User: How can a nanobody grip a site where greasy strand residues, which favor burial, lie beside polar loops that need hydrogen-bond partners once water is displaced? The target is a DUF3224 domain-containing protein from Streptomyces.

Target sequence: MKKLNLGGPPGPNLGDAMILSLDVFQNGRKIGVGDGTFTTTRVTGSGPNSVVESQGIFTLRLPDGQLSIQFIQLRDDEQVLPVAVTGGSGVFRGAGGDGTITKGNNSGVVKLHLQFA

Starting nanobody: QVQLVESGGGLVQPGGSLRLSCAASGFFFIFFAIIWVRQAPGKGPEWIAYIGPGGSTGRDDSTKGRFTISRDNAKNTLYLQMTSLKPEDTALYYCARGARDGGVWKYRGPGTQVTVSS

Backbone model:
């Protein structure tokens, strides 16, 4: 993964983004991938004392379908991030709902409560 | 528990290059600000590079574009690529997870020594 800095001042800048490809596990088994972006949407303060707000948009490619999720991290010390399920395909067609990401050791634990129209 | 471990330092001639590593464990660093700091003998700590949540990066102007930060998500590891090294780059280099608690670098590694000398 490479990071682009498009000429802003030193430190975090509005619009900076990571492009991420993550493995998705369930019960210890890899079941798919989670690809997406994590984008800086607000910066308060400067330098190493900056507080950075970021938006995550991810698609989970799973057996038989995909799910889309979105969230905002307001601060890096938030242990649990609420997420929205914004859609699905395949077996997840019509999916909505919500869930959480809980930050763990080298991982984020995703729990989703899916609802279908 | 949060742990940061640096490696890749050493003795290098002026004009040389080194790549430093910061291996993180106990957290998934894509959600956290992580900074590179250096401290020369008799000097205070100097912030040199930053990577934040959402992938933002920055560096202090004192390096004049010679240092590049990067990361490997599979290994939970940051890298600092240093080029065109000068004697004034001699320092202990360490990484720290951001200073949320009033500017204190609560989680930092022990550092890796970089010495630039003929």
């Amino acid at each position: 993964m490479k990071k682009l800095n498009l000429g802003g001042p030193p430190g975090p800048n509005l619009g900076d983004a990571m492009i991420l490809s993550l493995d998705v596990f369930q019960n210890g088994r890899k079941i798919g991938v989670g690809d997406g972006t994590f984008t800086t949407t607000r910066v308060t303060g400067s330098g190493p004392n900056s507080v950075v707000e970021s938006q995550g948009i991810f698609t989970l490619r799973l057996p038989d379908g995909q799910l889309s999720i979105q969230f905002i991290q307001l601060r890096d010390d938030e242990q649990v991030l609420p997420v929205a399920v914004t859609g699905g395909s395949g077996v997840f067609r019509g999916a909505g709902g919500d869930g959480t990401i809980t930050k763990g050791n080298n991982s984020g634990v995703v729990k989703l409560h899916l609802q279908f129209a | 528990q949060v742990q940061l471990v640096e490696s890749g330092g050493g003795l290098v001639q002026p004009g040389g290059s080194l790549r430093l590593s910061c291996a993180a464990s106990g957290f998934f660093f894509i959600f956290f600000a992580i900074i590179w700091v250096r401290q020369a003998p008799g000097k205070g700590p100097e912030w040199i590079a930053y990577i934040g949540p959402g992938g933002s990066t920055g560096r202090d102007d004192s390096t004049k574009g010679r240092f590049t930060i990067s990361r490997d998500n599979a290994k939970n590891t940051l890298y600092l690529q240093m080029t065109s090294l000068k004697p004034e780059d001699t320092a202990l280099y360490y990484c720290a997870r951001g200073a949320r608690d009033g500017g204190v670098w609560k989680y930092r590694g022990p550092g890796t020594q970089v010495t630039v000398s003929s």

Model: Every structure and outcome here is computed, and none comes from a binding measurement. The starting nanobody has no reliably predicted placement on the target.

User: What does Tyr50→His in the binder's CDR2 loop do, with Trp105→Tyr in CDR3?

Model: This mutant scores below the start, which remains the parent sequence. Both aromatic side chains shrink, but neither design docks clearly enough to show why that matters.

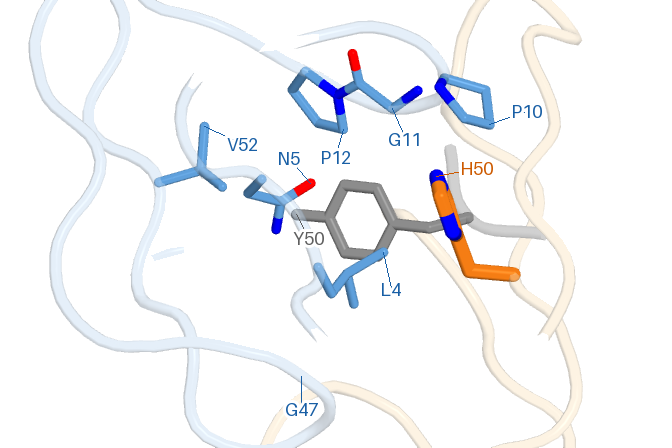
Tyr50→His, with the old side chain gray, the new one orange, and target residues including Pro12, Gly47 and Val52 blue. Throughout, dashed lines are the polar contacts of just the one model drawn; the text follows the consensus of the predictions, so the two can differ.

User: And Ala99→Arg in CDR3?

Model: It scores above the parent sequence and is carried forward. A pose now emerges, with Arg99 grazing the target's Pro48 and Asn49. Its long, polar side chain may reach a loop that alanine cannot.

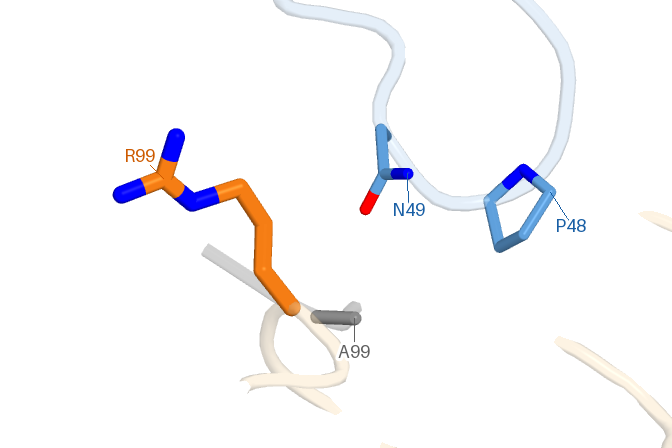
Ala99→Arg with target Pro48 and Asn49.

User: What about Arg59→Trp in CDR2 with Arg99→Ser?

Model: The pair scores far below the parent sequence, and the pose becomes uncertain. Arg59 has no consistent target contact to lose, so shortening residue 99 is a plausible cause, though the tryptophan could contribute.

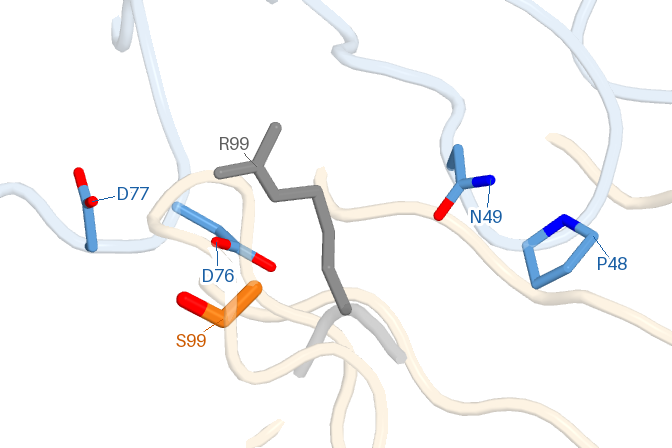
Arg99→Ser laid onto the earlier pose, with target Pro48, Asn49, Asp76 and Asp77.

User: How do Gly55→Met and Thr57→Tyr fare in CDR2?

Model: Together they score below the parent sequence. Gly55 originally skims the target's Ala17, Met18 and Phe38, and Thr57 its Pro12. The mutant has no dependable placement, perhaps because the larger side chains crowd this edge.

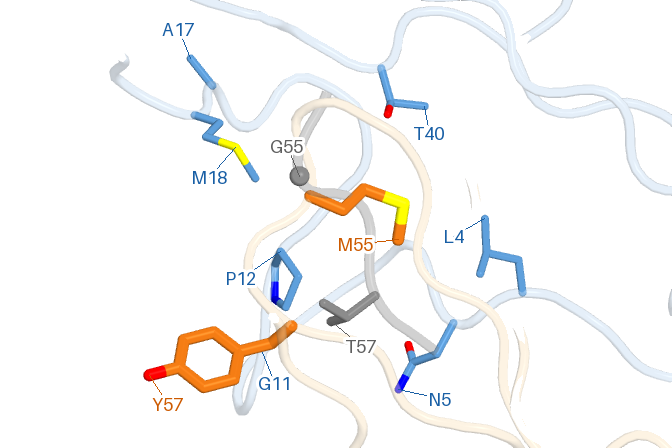
Gly55→Met and Thr57→Tyr with target Pro12, Ala17 and Met18.

User: And Ser56→Asp, between those positions?

Model: It scores far below the parent sequence. Serine hydrogen-bonds to the target's Thr40, while the mutant lacks a clear pose. This parent may tolerate a charge there poorly, but no contacts establish that.

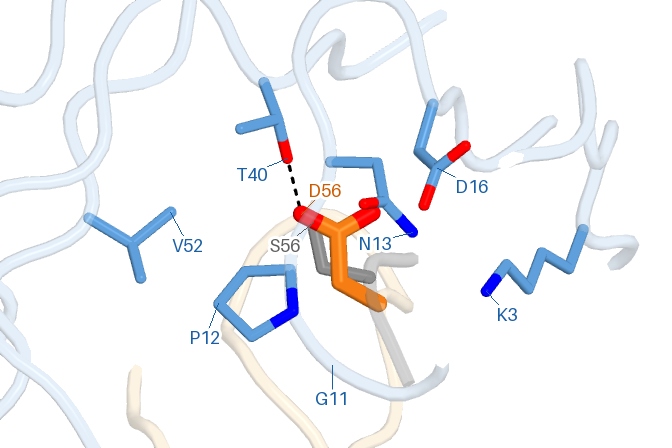
Ser56→Asp with target Pro12, Asp16 and Thr40.

User: What about Pro53→Leu with Ser56→Pro?

Model: This CDR2 mutant scores far below the parent sequence and cannot be placed reliably. It replaces a ring resting against the target's Phe38 and Val52 and removes the hydroxyl bonded to its Thr40. Either change could also reshape the loop.

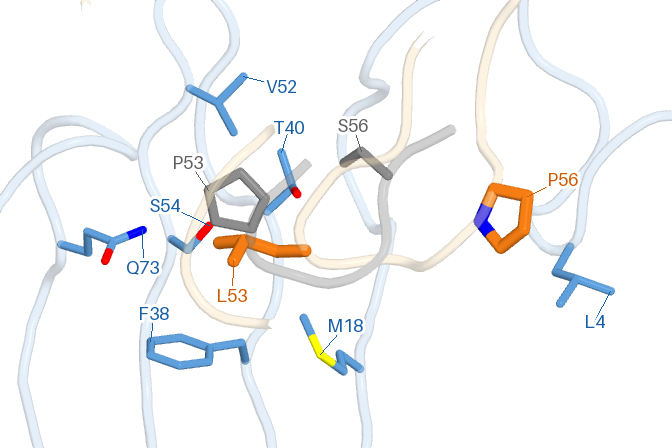
Pro53→Leu and Ser56→Pro with target Phe38, Thr40 and Val52.

User: In CDR1, what do Phe32→Tyr and Ala33→Arg do?

Model: They score above the parent sequence, and both are kept. Tyr32 preserves the ring's packing against the target's Asp76 and Lys103 and adds a hydrogen bond to its Gln79. Arg33 keeps a backbone hydrogen bond to target Asp76 while adding bonds to target Ser50 and the backbones of Pro48 and Ser50. Binder Ile30 also gains contact with target Phe38. The added polar partners probably help, though the credit cannot be divided.

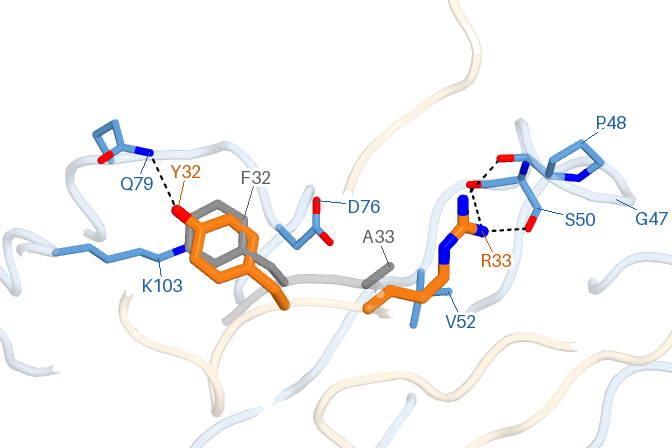
Phe32→Tyr and Ala33→Arg with target Pro48, Ser50, Asp76, Gln79 and Lys103.

User: And Gly55→Arg?

Model: It scores far below the new parent sequence. Arginine lies against target Met18, which glycine only brushes, and hydrogen bonds form elsewhere to target Asn105 and Asn106. However, binder Ile30 loses target Phe38, and Tyr32 its bond to target Gln79. Bulk here seems to shift the whole binder.

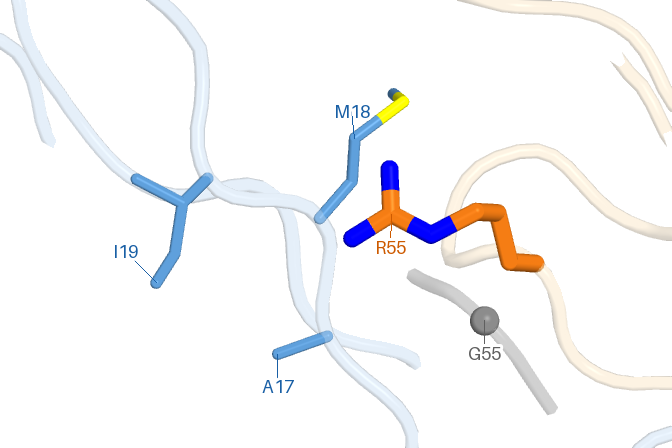
Gly55→Arg with target Ala17, Met18 and Ile19.

User: What does Arg99→Ser do alone?

Model: The mutant scores far below the parent sequence. Arginine lies along target Asn49 and hydrogen-bonds to its backbone, whereas serine leaves the pose unresolved. It is probably too small to supply that contact.

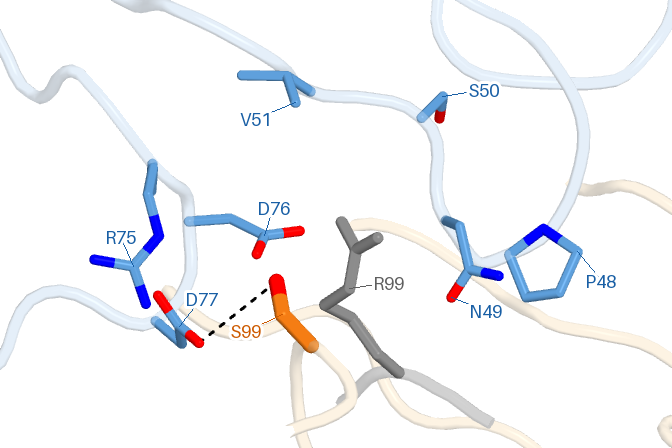
Arg99→Ser with target Asn49, Val51 and Arg75.

User: How about Phe28→Ile and Phe31→Leu in CDR1?

Model: They score far below the parent sequence, with no trustworthy pose. Phe28 normally covers the target's Asn106, Ser107 and Gly108, while Phe31 nestles among its Phe38, Phe71, Leu81, Ile101 and Lys103. Smaller aliphatic groups may fill these spaces poorly despite being hydrophobic.

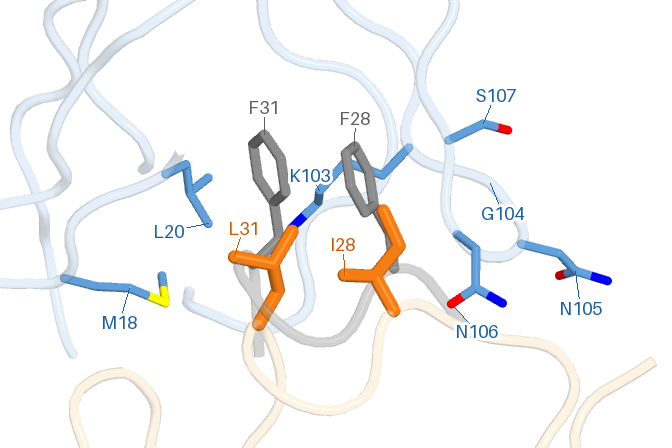
Phe28→Ile and Phe31→Leu with target Lys103, Gly104, Asn106 and Ser107.

User: And Ile35→Leu in CDR1 with Gly52→Asn in CDR2?

Model: This mutant scores above the parent sequence and replaces it. Leu35 settles against target Pro48, which isoleucine hardly reaches, and Asn52 meets target Val52, where glycine has no lasting contact. Either or both may improve the fit by closing a gap.

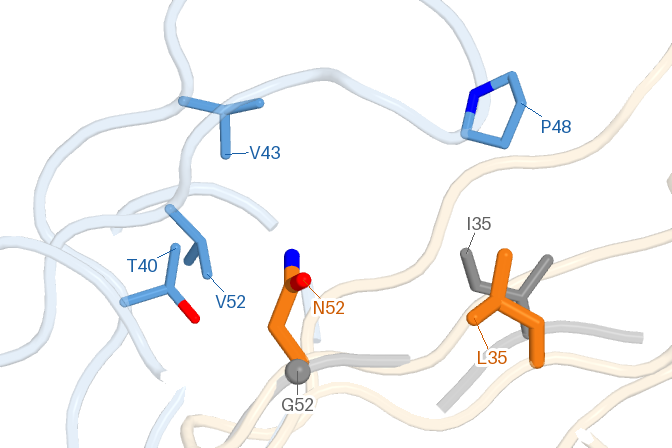
Ile35→Leu and Gly52→Asn with target Pro48 and Val52.

User: What about Phe28→Leu with Arg99→Thr?

Model: The pair scores below the parent sequence. Leu28 retains the target's Asn106 and Ser107 but trades its Gly108 for Lys103. Thr99, like arginine, contacts target Asn49. These modest differences do not clearly explain the drop.

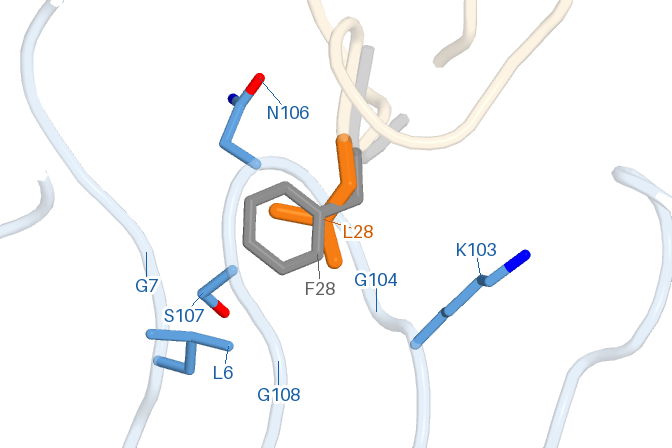
Phe28→Leu with target Lys103, Asn106, Ser107 and Gly108.

User: And Tyr50→Glu?

Model: It scores far below the parent sequence. Tyrosine lightly touches the target's Val43, Gly47, Pro48 and Ser50. Glutamate hydrogen-bonds to that serine, but binder Leu35 loses target Pro48, and binder Arg100 its backbone bond to target Asn49. The new bond may not repay partly burying a charge and disturbing its neighbors.

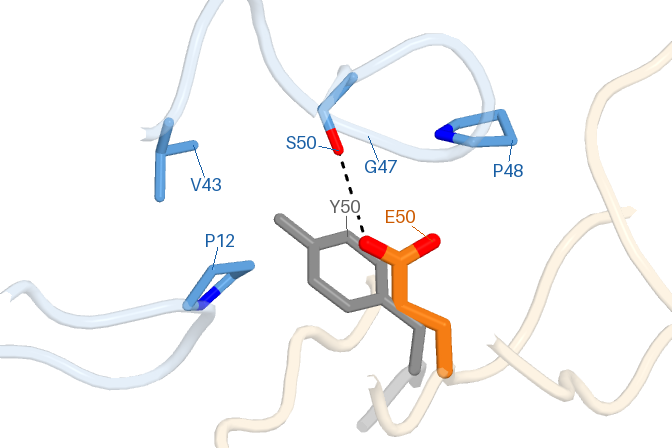
Tyr50→Glu with target Val43, Gly47, Pro48 and Ser50.

User: How does Asn52→Ile compare?

Model: It scores below the parent sequence. Both side chains contact target Val52, so the cause may lie elsewhere. Binder Arg33 and Tyr50 gain contacts with the target's Gly47–Pro48 loop, but binder Leu35 and Trp47 lose some there, and Ser56 loses its bond to target Thr40.

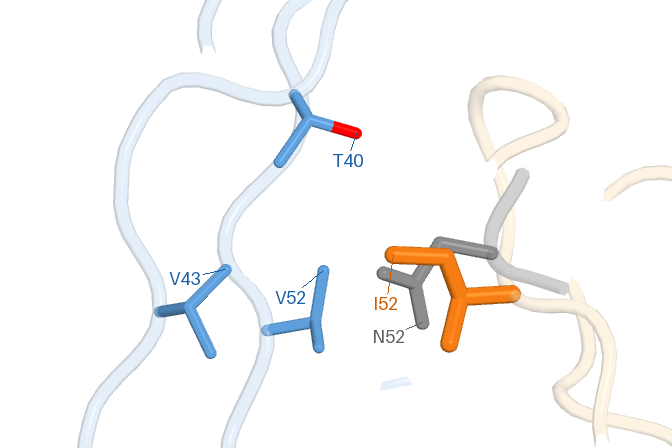
Asn52→Ile with target Thr40, Val43 and Val52.

User: What about Ser56→Pro alone?

Model: This substitution scores below the parent sequence. Proline fits against the target's Pro12, Asp16 and Thr40 but cannot make serine's hydrogen bond. Despite new contacts elsewhere, binder Leu35, Trp47 and Trp105 lose packing on the target's Gly47–Pro48 loop, which may add to the cost.

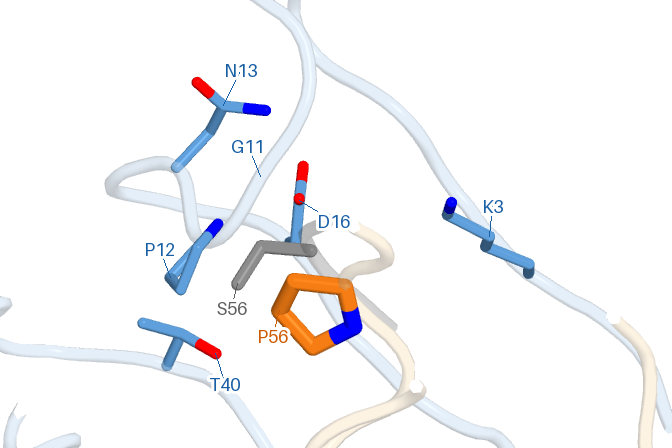
Ser56→Pro with target Pro12, Asp16 and Thr40.

User: And Ile30→Arg in CDR1?

Model: It scores far below the parent sequence. Arginine keeps isoleucine's contacts with the target's Leu20 and Leu22 and reaches its Met18, but this greasy patch probably suits a charge poorly. Binder Phe31 also leaves target Phe71 and Leu81 for Leu20. A new salt bridge from binder Arg99 to target Asp77 does not compensate.

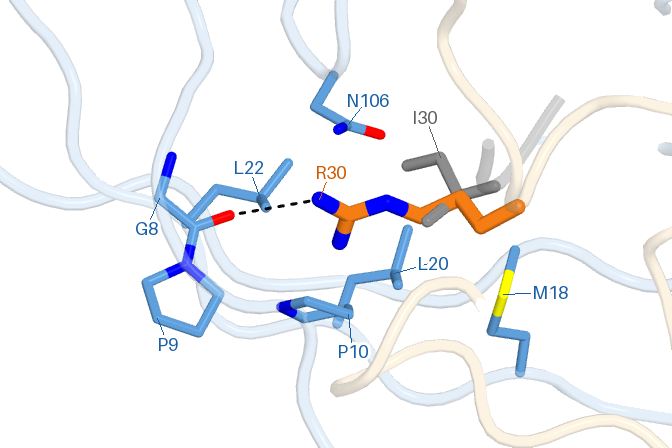
Ile30→Arg with target Met18, Leu20 and Leu22.

User: What do Phe31→Leu and Tyr32→Gln do?

Model: They score below the parent sequence. Leu31 still reaches the target's Phe38 and Lys103 but misses its Phe71, Leu81 and Ile101. Gln32 bonds to the backbone of target Asp76, giving up tyrosine's packing and its bond to target Gln79. Losing either ring could be responsible.

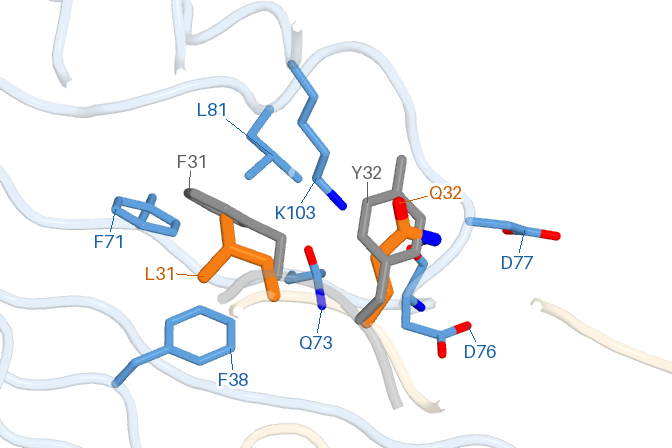
Phe31→Leu and Tyr32→Gln with target Phe38, Phe71, Asp76, Leu81 and Lys103.

User: How about Gly54→Phe in CDR2?

Model: The mutant scores far below the parent sequence. The ring meets the target's Met18, Phe38 and Ser54, but glycine's backbone bond to target Ala17 disappears. Binder Trp47, Ser56 and Trp105 also lose contacts while others gain them, suggesting that the ring forces a less favorable seating.

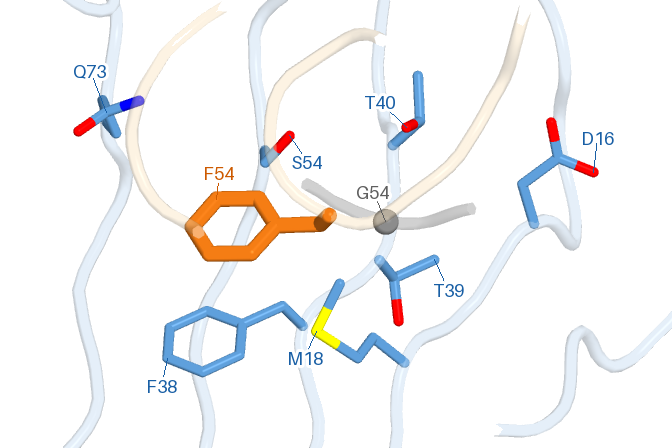
Gly54→Phe with target Met18, Phe38 and Ser54.

User: And Ser56→Asp in the current parent sequence?

Model: Here it scores above the parent sequence and is kept. Like serine, aspartate touches and hydrogen-bonds to target Thr40, so the contacts do not explain the gain. Since the same substitution scores far below an earlier parent, its effect appears to depend on the intervening changes at binder positions 32, 33, 35 and 52.

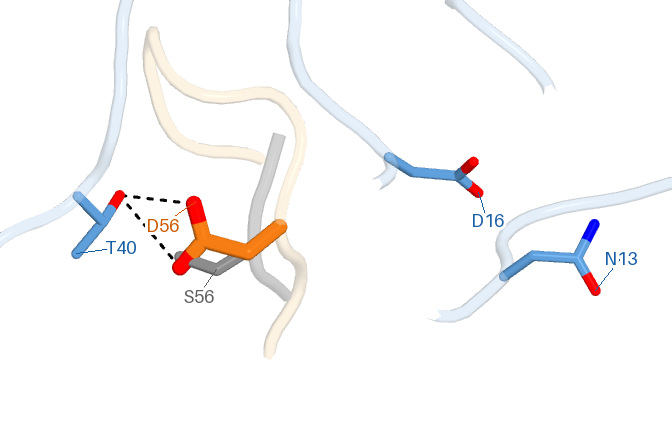
Ser56→Asp with target Asn13, Asp16 and Thr40.

User: Which design is best overall?

Model: That mutant, which carries Phe32→Tyr, Ala33→Arg, Ile35→Leu, Gly52→Asn, Ser56→Asp and Ala99→Arg. It scores far above the start, and its interface is predicted with moderate confidence.

Final sequence: QVQLVESGGGLVQPGGSLRLSCAASGFFFIFYRILWVRQAPGKGPEWIAYINPGGDTGRDDSTKGRFTISRDNAKNTLYLQMTSLKPEDTALYYCARGRRDGGVWKYRGPGTQVTVSS

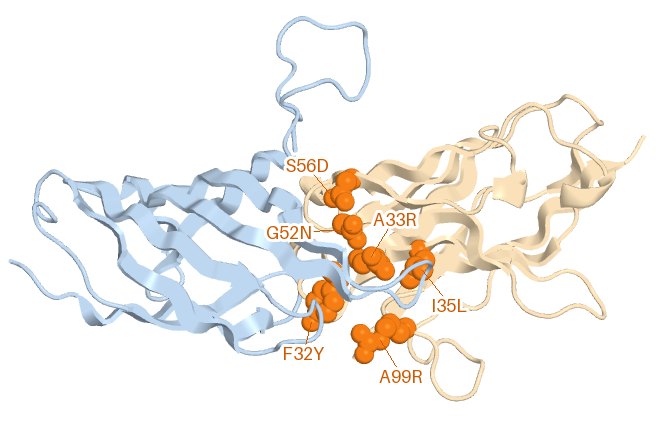
The final complex, with the target pale blue, the binder pale orange and side chains that differ from the start as orange spheres.

User: So what does this target want from a binder?

Model: The predictions favor a largely hydrophobic, aromatic CDR1: Phe28 over the target's Asn106–Gly108 stretch, Ile30 on its Leu20, Leu22 and Phe38, and Phe31 among its Phe38, Phe71, Leu81 and Ile101. Beside these they favor hydrogen-bond donors, with Tyr32 reaching target Gln79 and Arg33 reaching target Pro48 and Ser50.

Binder Leu35, Tyr50, Trp105 and framework Trp47 surround target Pro48 with nonpolar surface. The long Arg99 lies along target Asn49 and Val51, although near the like charge of target Arg75. In CDR2, compact residues are favored: Asn52 on target Val52, Pro53 on target Phe38, and a hydrogen-bond partner for target Thr40 at position 56, where aspartate is preferred only in the later background.

The predictions disfavor bulk at binder positions 54 and 55, arginine at 30, glutamate at 50 and serine at 99. They also disfavor removing the rings at 28, 31 and 32, though that evidence comes only from paired substitutions.